# An antibody Fv against a PAS/PAC sensor hybrid histidine kinase

The target was a PAS/PAC sensor hybrid histidine kinase from Pseudomonadota, possibly a single domain of it.

Target sequence: MVLVVEDEAIVRTLVVDQLRELGYHVLQAADGPEGVDILNSSQVINLLLTDIGLPGMNGRLVAQAGRTCRPDLPILFMTGYAETATQAAGFLEAGMGLITKPFEMEALAQRVRDTMTQAPLRAEAPSGPAKAPI

Starting Fv, numbered sequentially along each chain: VH: EVQLQESGPSLVKPSQTLSLTCSVTGDSSILVYWNWIRKFPGNKLEYMGYIFFQEYTRYNPSLKSRISITRDTSKNQYYLQLNSVTTEDTATYYCARRRIISGFQYWGQGTTLTVSS VL: DVLMTQTPLSLPVSLGDQASISCRSSQSLLRSSGNNYLEWYLQKPGQSPKLLIYKGSNRASGVPDRFSGSGSGTDFTLKISRVEAEDLGVYYCFQSKSGSWTFGAGTKLELK

The predicted pose of the binder on its target:
Amino acid sequence: MVLVVEDEAIVRTLVVDQLRELGYHVLQAADGPEGVDILNSSQVINLLLTDIGLPGMNGRLVAQAGRTCRPDLPILFMTGYAETATQAAGFLEAGMGLITKPFEMEALAQRVRDTMTQAPLRAEAPSGPAKAPI
Amino acid sequence: EVQLQESGPSLVKPSQTLSLTCSVTGDSSILVYWNWIRKFPGNKLEYMGYIFFQEYTRYNPSLKSRISITRDTSKNQYYLQLNSVTTEDTATYYCARRRIISGFQYWGQGTTLTVSS
Amino acid sequence: DVLMTQTPLSLPVSLGDQASISCRSSQSLLRSSGNNYLEWYLQKPGQSPKLLIYKGSNRASGVPDRFSGSGSGTDFTLKISRVEAEDLGVYYCFQSKSGSWTFGAGTKLELK
């Protein structure tokens, strides 16, 4: 079961359709508070896929809330901008990944698999000389 | 079980700052919303705003320049500050607890504030 | 912002009557989850508001089954199948979907 949190209806529909074509059961939320409400329920969630740039309650706060009630929750962040992706890499923890929009279905499939198996997060983050090692 | 109690002054002069406290007992929830609502003379209810996890706040736009909601988790207390009050801020003030979709399940008893010279 | 319109503003009844209160929002309150972000509250004189219905149709704990909520999107109805004296007071609808959360103006349920 994958929870998708994305405020743009067209983008959310495309992502949900791609995940369902890959064989996942998908729940969707249109904003941060709706996503947190689902995460704080008894609903089984195996992956959170959230846009970082949600208006109001952003995707980072949604992820933090999700990890509060589900400590091992795999989280995949989406972003539309490369510079935002570089900033996002600075707050990725174990079990978190990142994907830049737009993305192909094959790239989505790979990132979802990697994130759900809790593969090393550094594989998805920029590892170039512009960022100091952690 | 969960109990909320508002406290603060019953009278404030125009242009001053209103400060109210909501004291909570019987609750250990982390991912809930702590809200302030007021009822004007004439039975109109107005939603004022909330504080959530990691001090995330949302305010009614009509109040956004004057309102502040804060908390002290060690005391289990939540605070409303409303600056530059006028007689139009005369109301009964409530604190309330909710999740997003399940409504305001717990309310304080309310505290009446009069703004008068 | 979402405008909430309640009708009627005053509803005189006899005990045992069926009562119906309408709430209409200027925007759909339905989310992609399938949930309506619409609630109903009753405030009796000298008391705090009490949650009756959430998600448009779910009764809150301890609320008698003579209360029912229906509708979706922009149009919602609260019905009381047999009005009792304890049901008298002011009823408010409330939207919690997004933006500035908003109450309706209220409907006073009172004896004829």

Nothing was measured in a laboratory; every structure and outcome was a computed prediction.

## The CDR-H1 and CDR-H2 face

Step 1 mutated heavy-chain isoleucine 30 to tyrosine, in CDR-H1, leaving a much weaker predicted binder. Ile30 had rested against Thr68 in a target helix, whereas the variant had no reliable placement on the target. The long phenolic side chain may have fitted poorly where a compact, branched one had sufficed.

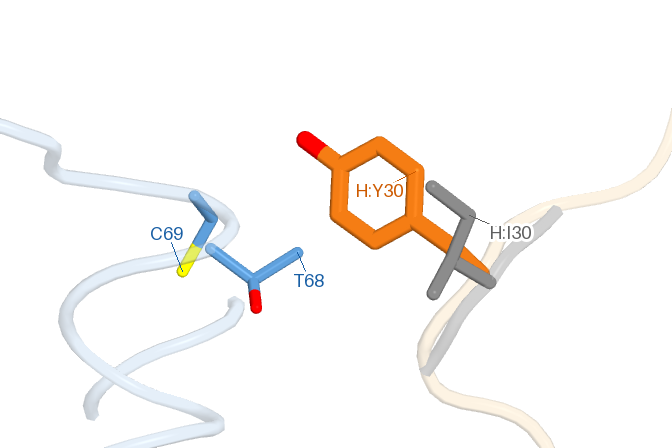
Heavy-chain isoleucine 30 to tyrosine near target Thr68 and Cys69, with the old side chain gray, the new one orange and target residues blue. Here and below, any dashes link polar atoms that lie close in one sampled model; the text follows the consensus of the predictions, so the two can differ.

Step 2 changed heavy-chain phenylalanine 53 to leucine and tyrosine 56 to phenylalanine, both in CDR-H2. The model indicated severely impaired binding. Phe53 had covered target Leu61, Gln64, Ala65 and Thr68, while Tyr56 had lain against Gly56, Met57 and Leu61 and hydrogen-bonded to the Met57 backbone. No dependable complex emerged, and either the lost ring or the lost hydroxyl could have been responsible.

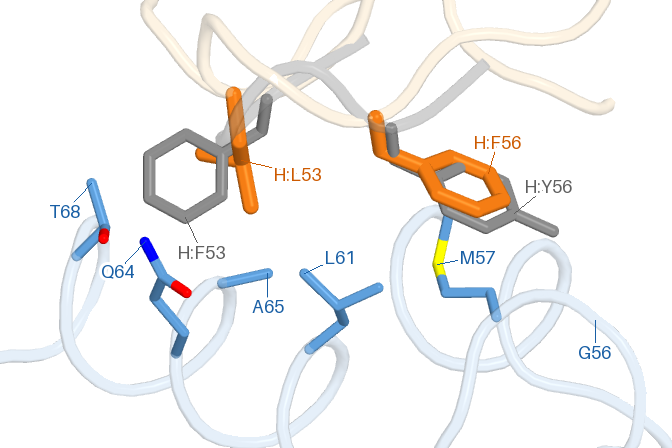
Heavy-chain phenylalanine 53 to leucine and tyrosine 56 to phenylalanine, with target Gly56, Met57, Leu61, Gln64, Ala65 and Thr68.

In step 3, the variant with heavy-chain tyrosine 33 to leucine and glutamine 54 to phenylalanine behaved computationally as a badly compromised binder. Tyr33, in CDR-H1, had touched target Met57, and Gln54 had touched Leu61. Both replacements were hydrophobic, like those partners, yet the binding mode became uncertain, suggesting that hydrophobicity alone was insufficient.

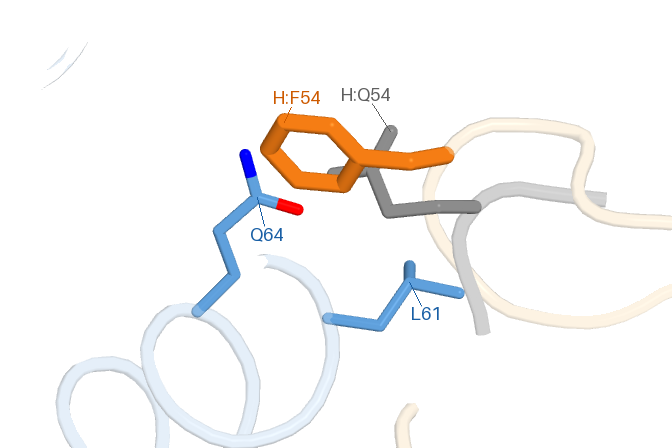
Heavy-chain glutamine 54 to phenylalanine, with target Leu61 and Gln64.

Step 4 paired heavy-chain glutamine 54 to phenylalanine with light-chain serine 33 to arginine, in CDR-L1; modelled binding dropped steeply. Ser33 had hydrogen-bonded to target Glu34. Arginine offered a complementary charge but far more bulk, and no trustworthy pose was found. Its appearance in both this variant and the previous one made Phe54 suspect, although it was never tested alone.

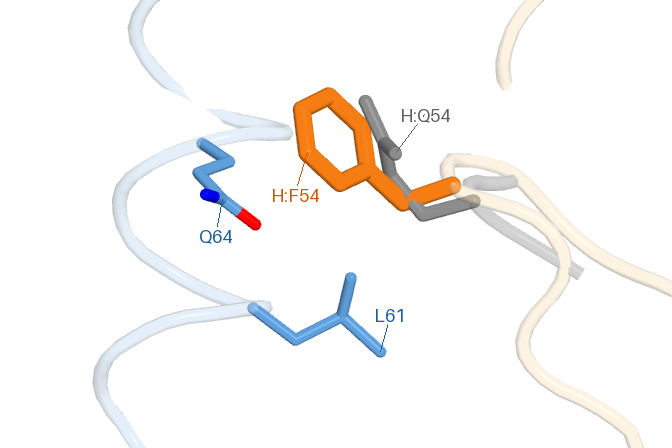
Heavy-chain glutamine 54 to phenylalanine, drawn beside target Leu61 and Gln64.

## Around target Glu34 and Asp37

Step 5 mutated heavy-chain arginine 99 to proline and isoleucine 100 to leucine, in CDR-H3, leaving a weaker predicted binder. Arg99 had grazed target Asp37 and Asn40, and Ile100 had leaned on Pro33 and Asp37. The variant could not be placed with confidence. Proline restricts the backbone and may have distorted the loop, but the leucine could also have contributed.

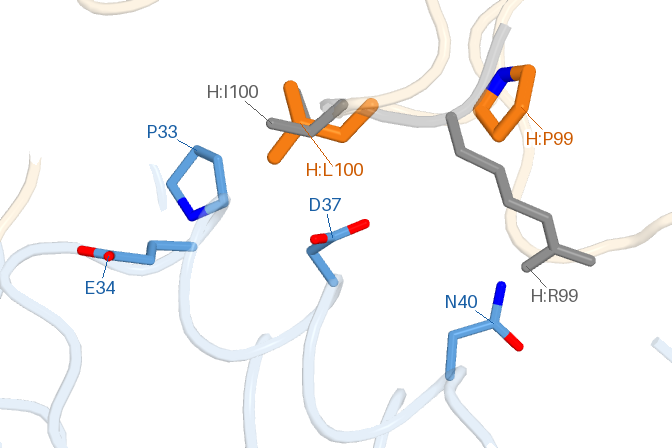
Heavy-chain arginine 99 to proline and isoleucine 100 to leucine, with target Pro33, Glu34, Asp37 and Asn40.

Step 6 changed heavy-chain isoleucine 100 to tyrosine and light-chain serine 32 to leucine. The model indicated improved binding. Tyr100 kept the same target partners, Pro33 and Asp37. Whereas Ser32 had reached only Gln28, Leu32 spread across Arg12, Gln28, Ala29 and Ala30, and the backbones of light-chain Leu32 and Ser33 both gained hydrogen bonds to Glu34.

Elsewhere, heavy-chain Phe52 left target Val36 and light-chain Tyr37 left Glu34. Broader nonpolar packing in CDR-L1 was a plausible source of the gain, though neither mutation was isolated. Both were carried forward, making this variant the incumbent, the best design so far.

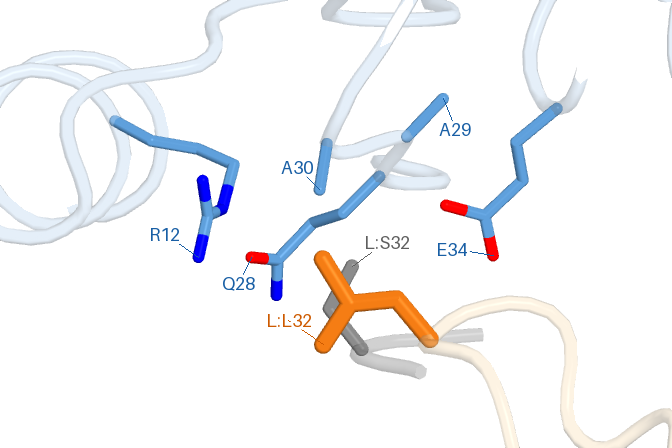
Light-chain serine 32 to leucine, with target Arg12, Gln28, Ala29, Ala30 and Glu34.

## The CDR-H1 and CDR-L1 contacts

In step 7, the variant with heavy-chain leucine 31 to glutamine and tyrosine 33 to valine was predicted to be a far poorer binder than the incumbent. Leu31 had nestled against target Asn40, Ala65, Thr68 and Cys69. Gln31 hydrogen-bonded to Asn40 and the Ala65 backbone but lost Cys69, and the short Val33 no longer reached Met57.

Heavy-chain Glu55 gained a salt bridge to target Arg60, among other shifts, while heavy-chain Gln54 left Leu61 and light-chain Ser33 lost its side-chain bond to Glu34. The new polar bonds apparently could not repay the lost contacts.

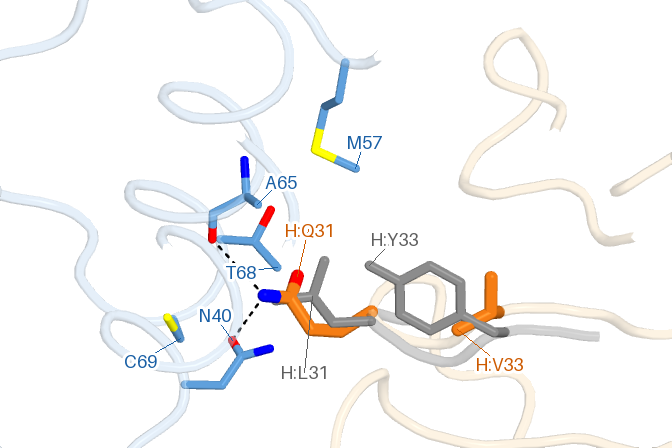
Heavy-chain leucine 31 to glutamine and tyrosine 33 to valine, with target Asn40, Met57, Ala65, Thr68 and Cys69.

Step 8 tried light-chain serine 33 to glycine; modelled binding fell. Ser33 had bonded to target Glu34 through both backbone and side chain, but Gly33 made only glancing contact, and neighboring Leu32 lost its backbone bond too. Serine probably helped hold the loop in a shape that presented its backbone to the carboxylate.

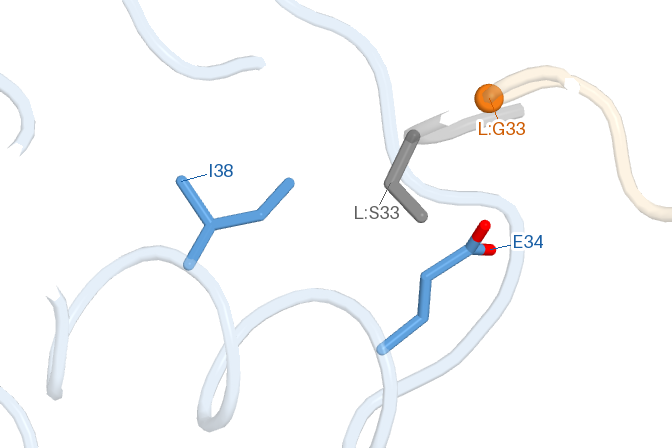
Light-chain serine 33 to glycine, with target Glu34 and Ile38.

## The rings around target Met57

Step 9 mutated heavy-chain tyrosine 56 to aspartate and arginine 99 to threonine, leaving a much weaker predicted binder. In the incumbent, Tyr56 had covered target Gly56, Met57 and Leu61, and Arg99 had bonded to the Asn40 backbone. The variant lacked a credible pose. A short, charged aspartate seemed ill suited to that nonpolar patch, although its effect was not separable from the threonine's.

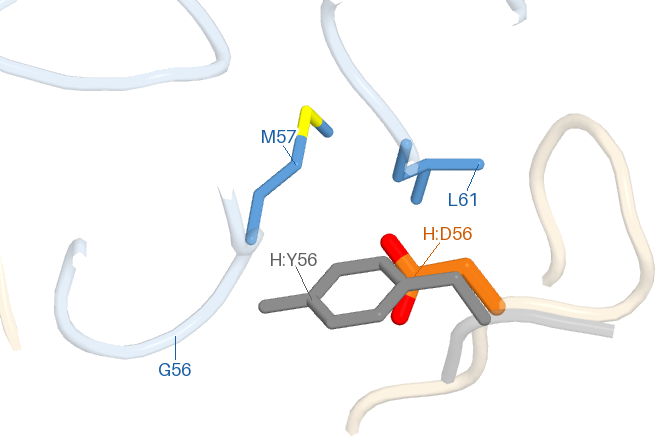
Heavy-chain tyrosine 56 to aspartate, with target Gly56, Met57 and Leu61.

Step 10 changed heavy-chain tyrosine 33 to proline and tyrosine 100 to proline. The model indicated greatly impaired binding. The rings had contacted target Met57 and the Pro33–Asp37 surface, respectively, and no firm arrangement replaced them. Either proline, lacking a backbone hydrogen-bond donor, could have disturbed its loop.

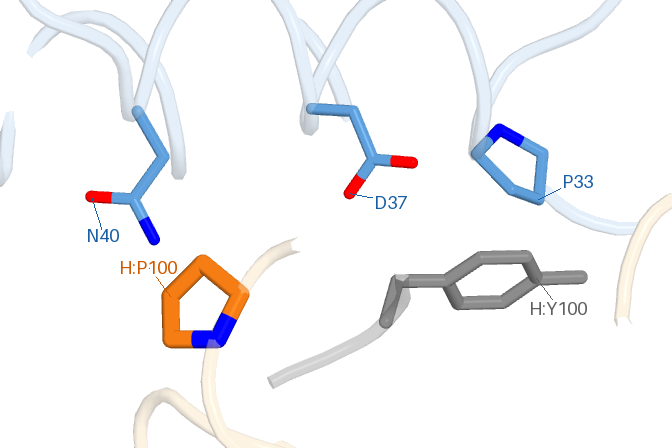
Heavy-chain tyrosine 100 to proline, overlaid on the incumbent's pose, with target Pro33, Asp37 and Asn40.

In step 11, the variant with heavy-chain tyrosine 50 to tryptophan and tyrosine 56 to threonine behaved computationally as a severely compromised binder. Trp50, like Tyr50, only brushed target Met57. Thr56 retained Leu61 but lost Gly56, Met57 and the backbone hydrogen bond, suggesting that a hydroxyl needed the ring's reach to be useful here. The bond from heavy-chain Arg99 to target Asn40 and the contact of light-chain Leu32 with Ala30 also disappeared.

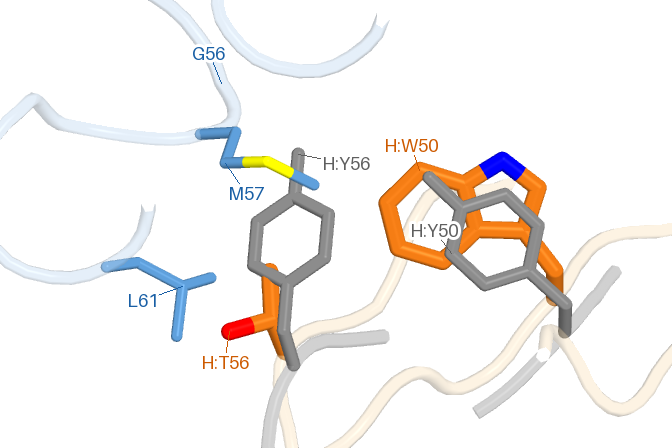
Heavy-chain tyrosine 50 to tryptophan and tyrosine 56 to threonine, with target Gly56, Met57 and Leu61.

Step 12 tried heavy-chain phenylalanine 52 to leucine; modelled binding dropped sharply. Phe52 had packed against target Met57, and the leucine variant had no well-defined docking position. Because this mutation stood alone and preserved hydrophobicity, it suggested a need for the flat aromatic ring, a common partner for methionine sulfur.

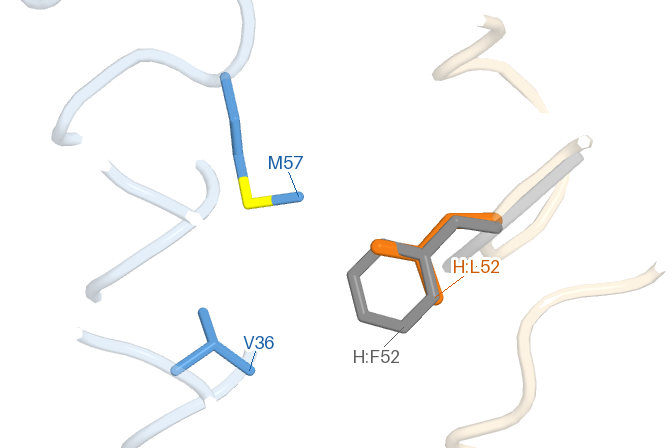
Heavy-chain phenylalanine 52 to leucine, overlaid on the incumbent's pose, with target Val36 and Met57.

## CDR-L1, CDR-H3 and the periphery

Step 13 mutated light-chain leucine 32 to tyrosine, leaving a weaker predicted binder. Tyr32 still touched target Arg12, Gln28 and Ala30 and added a hydrogen bond to Arg12, but lost Ala29 and the backbone bond to Glu34. The larger ring probably kept the loop from seating as closely.

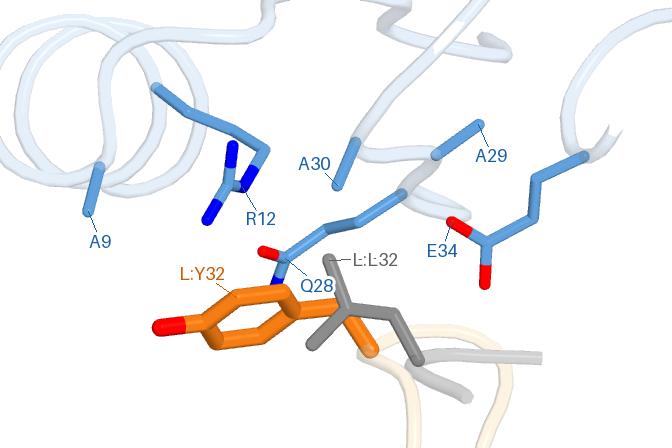
Light-chain leucine 32 to tyrosine, with target Ala9, Arg12, Gln28, Ala29, Ala30 and Glu34.

Step 14 changed heavy-chain tyrosine 100 to glycine. The model indicated improved binding, and the variant became the incumbent. Tyr100 had lain on target Pro33 and Asp37, whereas Gly100 scarcely met Asp37. However, heavy-chain Phe52 regained Val36 and light-chain Tyr37 reached Asp37, so removing bulk may have let neighboring rings settle. Light-chain Ser33 lost its side-chain bond to Glu34, which implied that this bond was dispensable.

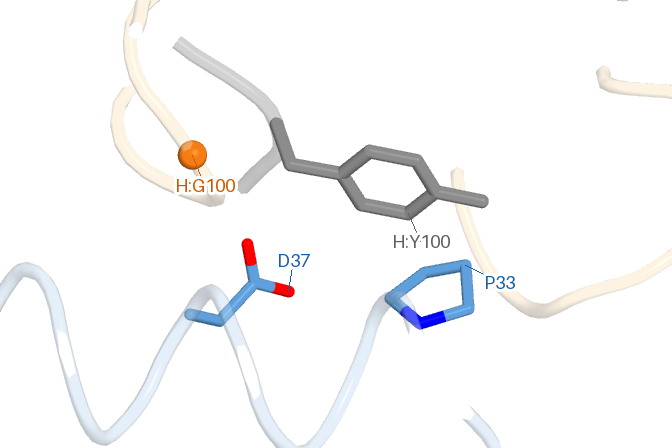
Heavy-chain tyrosine 100 to glycine, with target Pro33 and Asp37.

In step 15, the variant with heavy-chain arginine 58 to glutamate and arginine 99 to isoleucine was predicted to be an improved binder, and both mutations were kept. Arg58 had made no persistent contact, and Glu58 only skimmed target Gly56. Ile99, like Arg99, grazed Asn40, while heavy-chain Leu31 lost its backbone bond to that residue. These contacts did not explain the gain.

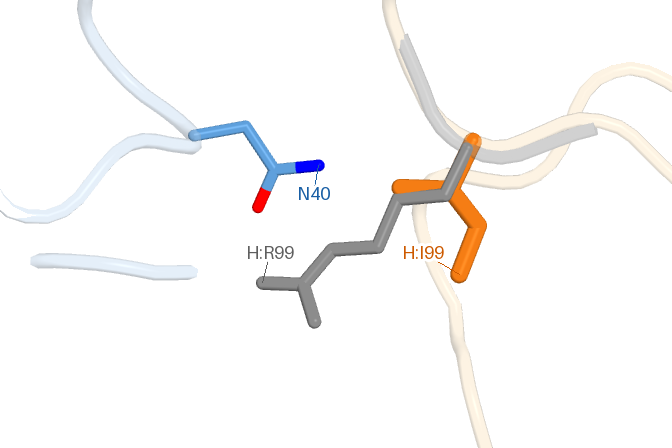
Heavy-chain arginine 99 to isoleucine, with target Asn40.

## The whole interface

The step 15 design was the best overall, with a confidently modelled interface and far better predicted binding than the start. It carried heavy-chain Glu58, Ile99 and Gly100 and light-chain Leu32.

Final sequence: VH: EVQLQESGPSLVKPSQTLSLTCSVTGDSSILVYWNWIRKFPGNKLEYMGYIFFQEYTEYNPSLKSRISITRDTSKNQYYLQLNSVTTEDTATYYCARRIGISGFQYWGQGTTLTVSS VL: DVLMTQTPLSLPVSLGDQASISCRSSQSLLRLSGNNYLEWYLQKPGQSPKLLIYKGSNRASGVPDRFSGSGSGTDFTLKISRVEAEDLGVYYCFQSKSGSWTFGAGTKLELK

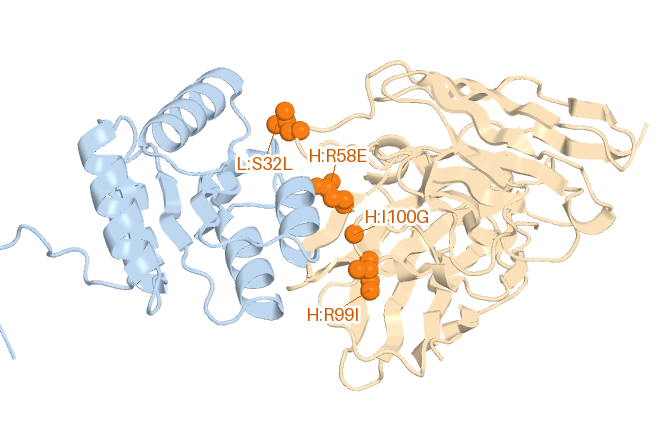
The final complex, with the target pale blue, the binder pale orange and side chains that differ from the start as orange spheres.

The predictions favored an aromatic CDR-H2 against the target's nonpolar surface: heavy-chain Phe52 on Val36 and Met57, Phe53 on Leu61, Gln64 and Ala65, and Tyr56 bonded to the Met57 backbone. Beside these, the aliphatic heavy-chain Ile30 and Leu31 covered the region around target Thr68. Phe52 and Ile30 had direct support from single mutations; the others were changed only in pairs.

On the acidic side, the predictions favored light-chain Arg31 paired with target Asp31 and Glu34, a medium-sized hydrophobe at light-chain position 32, and Ser33 helping to present the loop backbone to Glu34. Glycine at heavy-chain position 100 appeared to leave room for light-chain Tyr37 to bond to Asp37.

They disfavored tyrosine at heavy-chain position 30 or light-chain position 32, leucine at heavy-chain position 52, and glycine at light-chain position 33. With less certainty, they also argued against loop prolines, phenylalanine at heavy-chain position 54, replacing heavy-chain Tyr33 or Tyr56, and trading close packing for extra hydrogen bonds.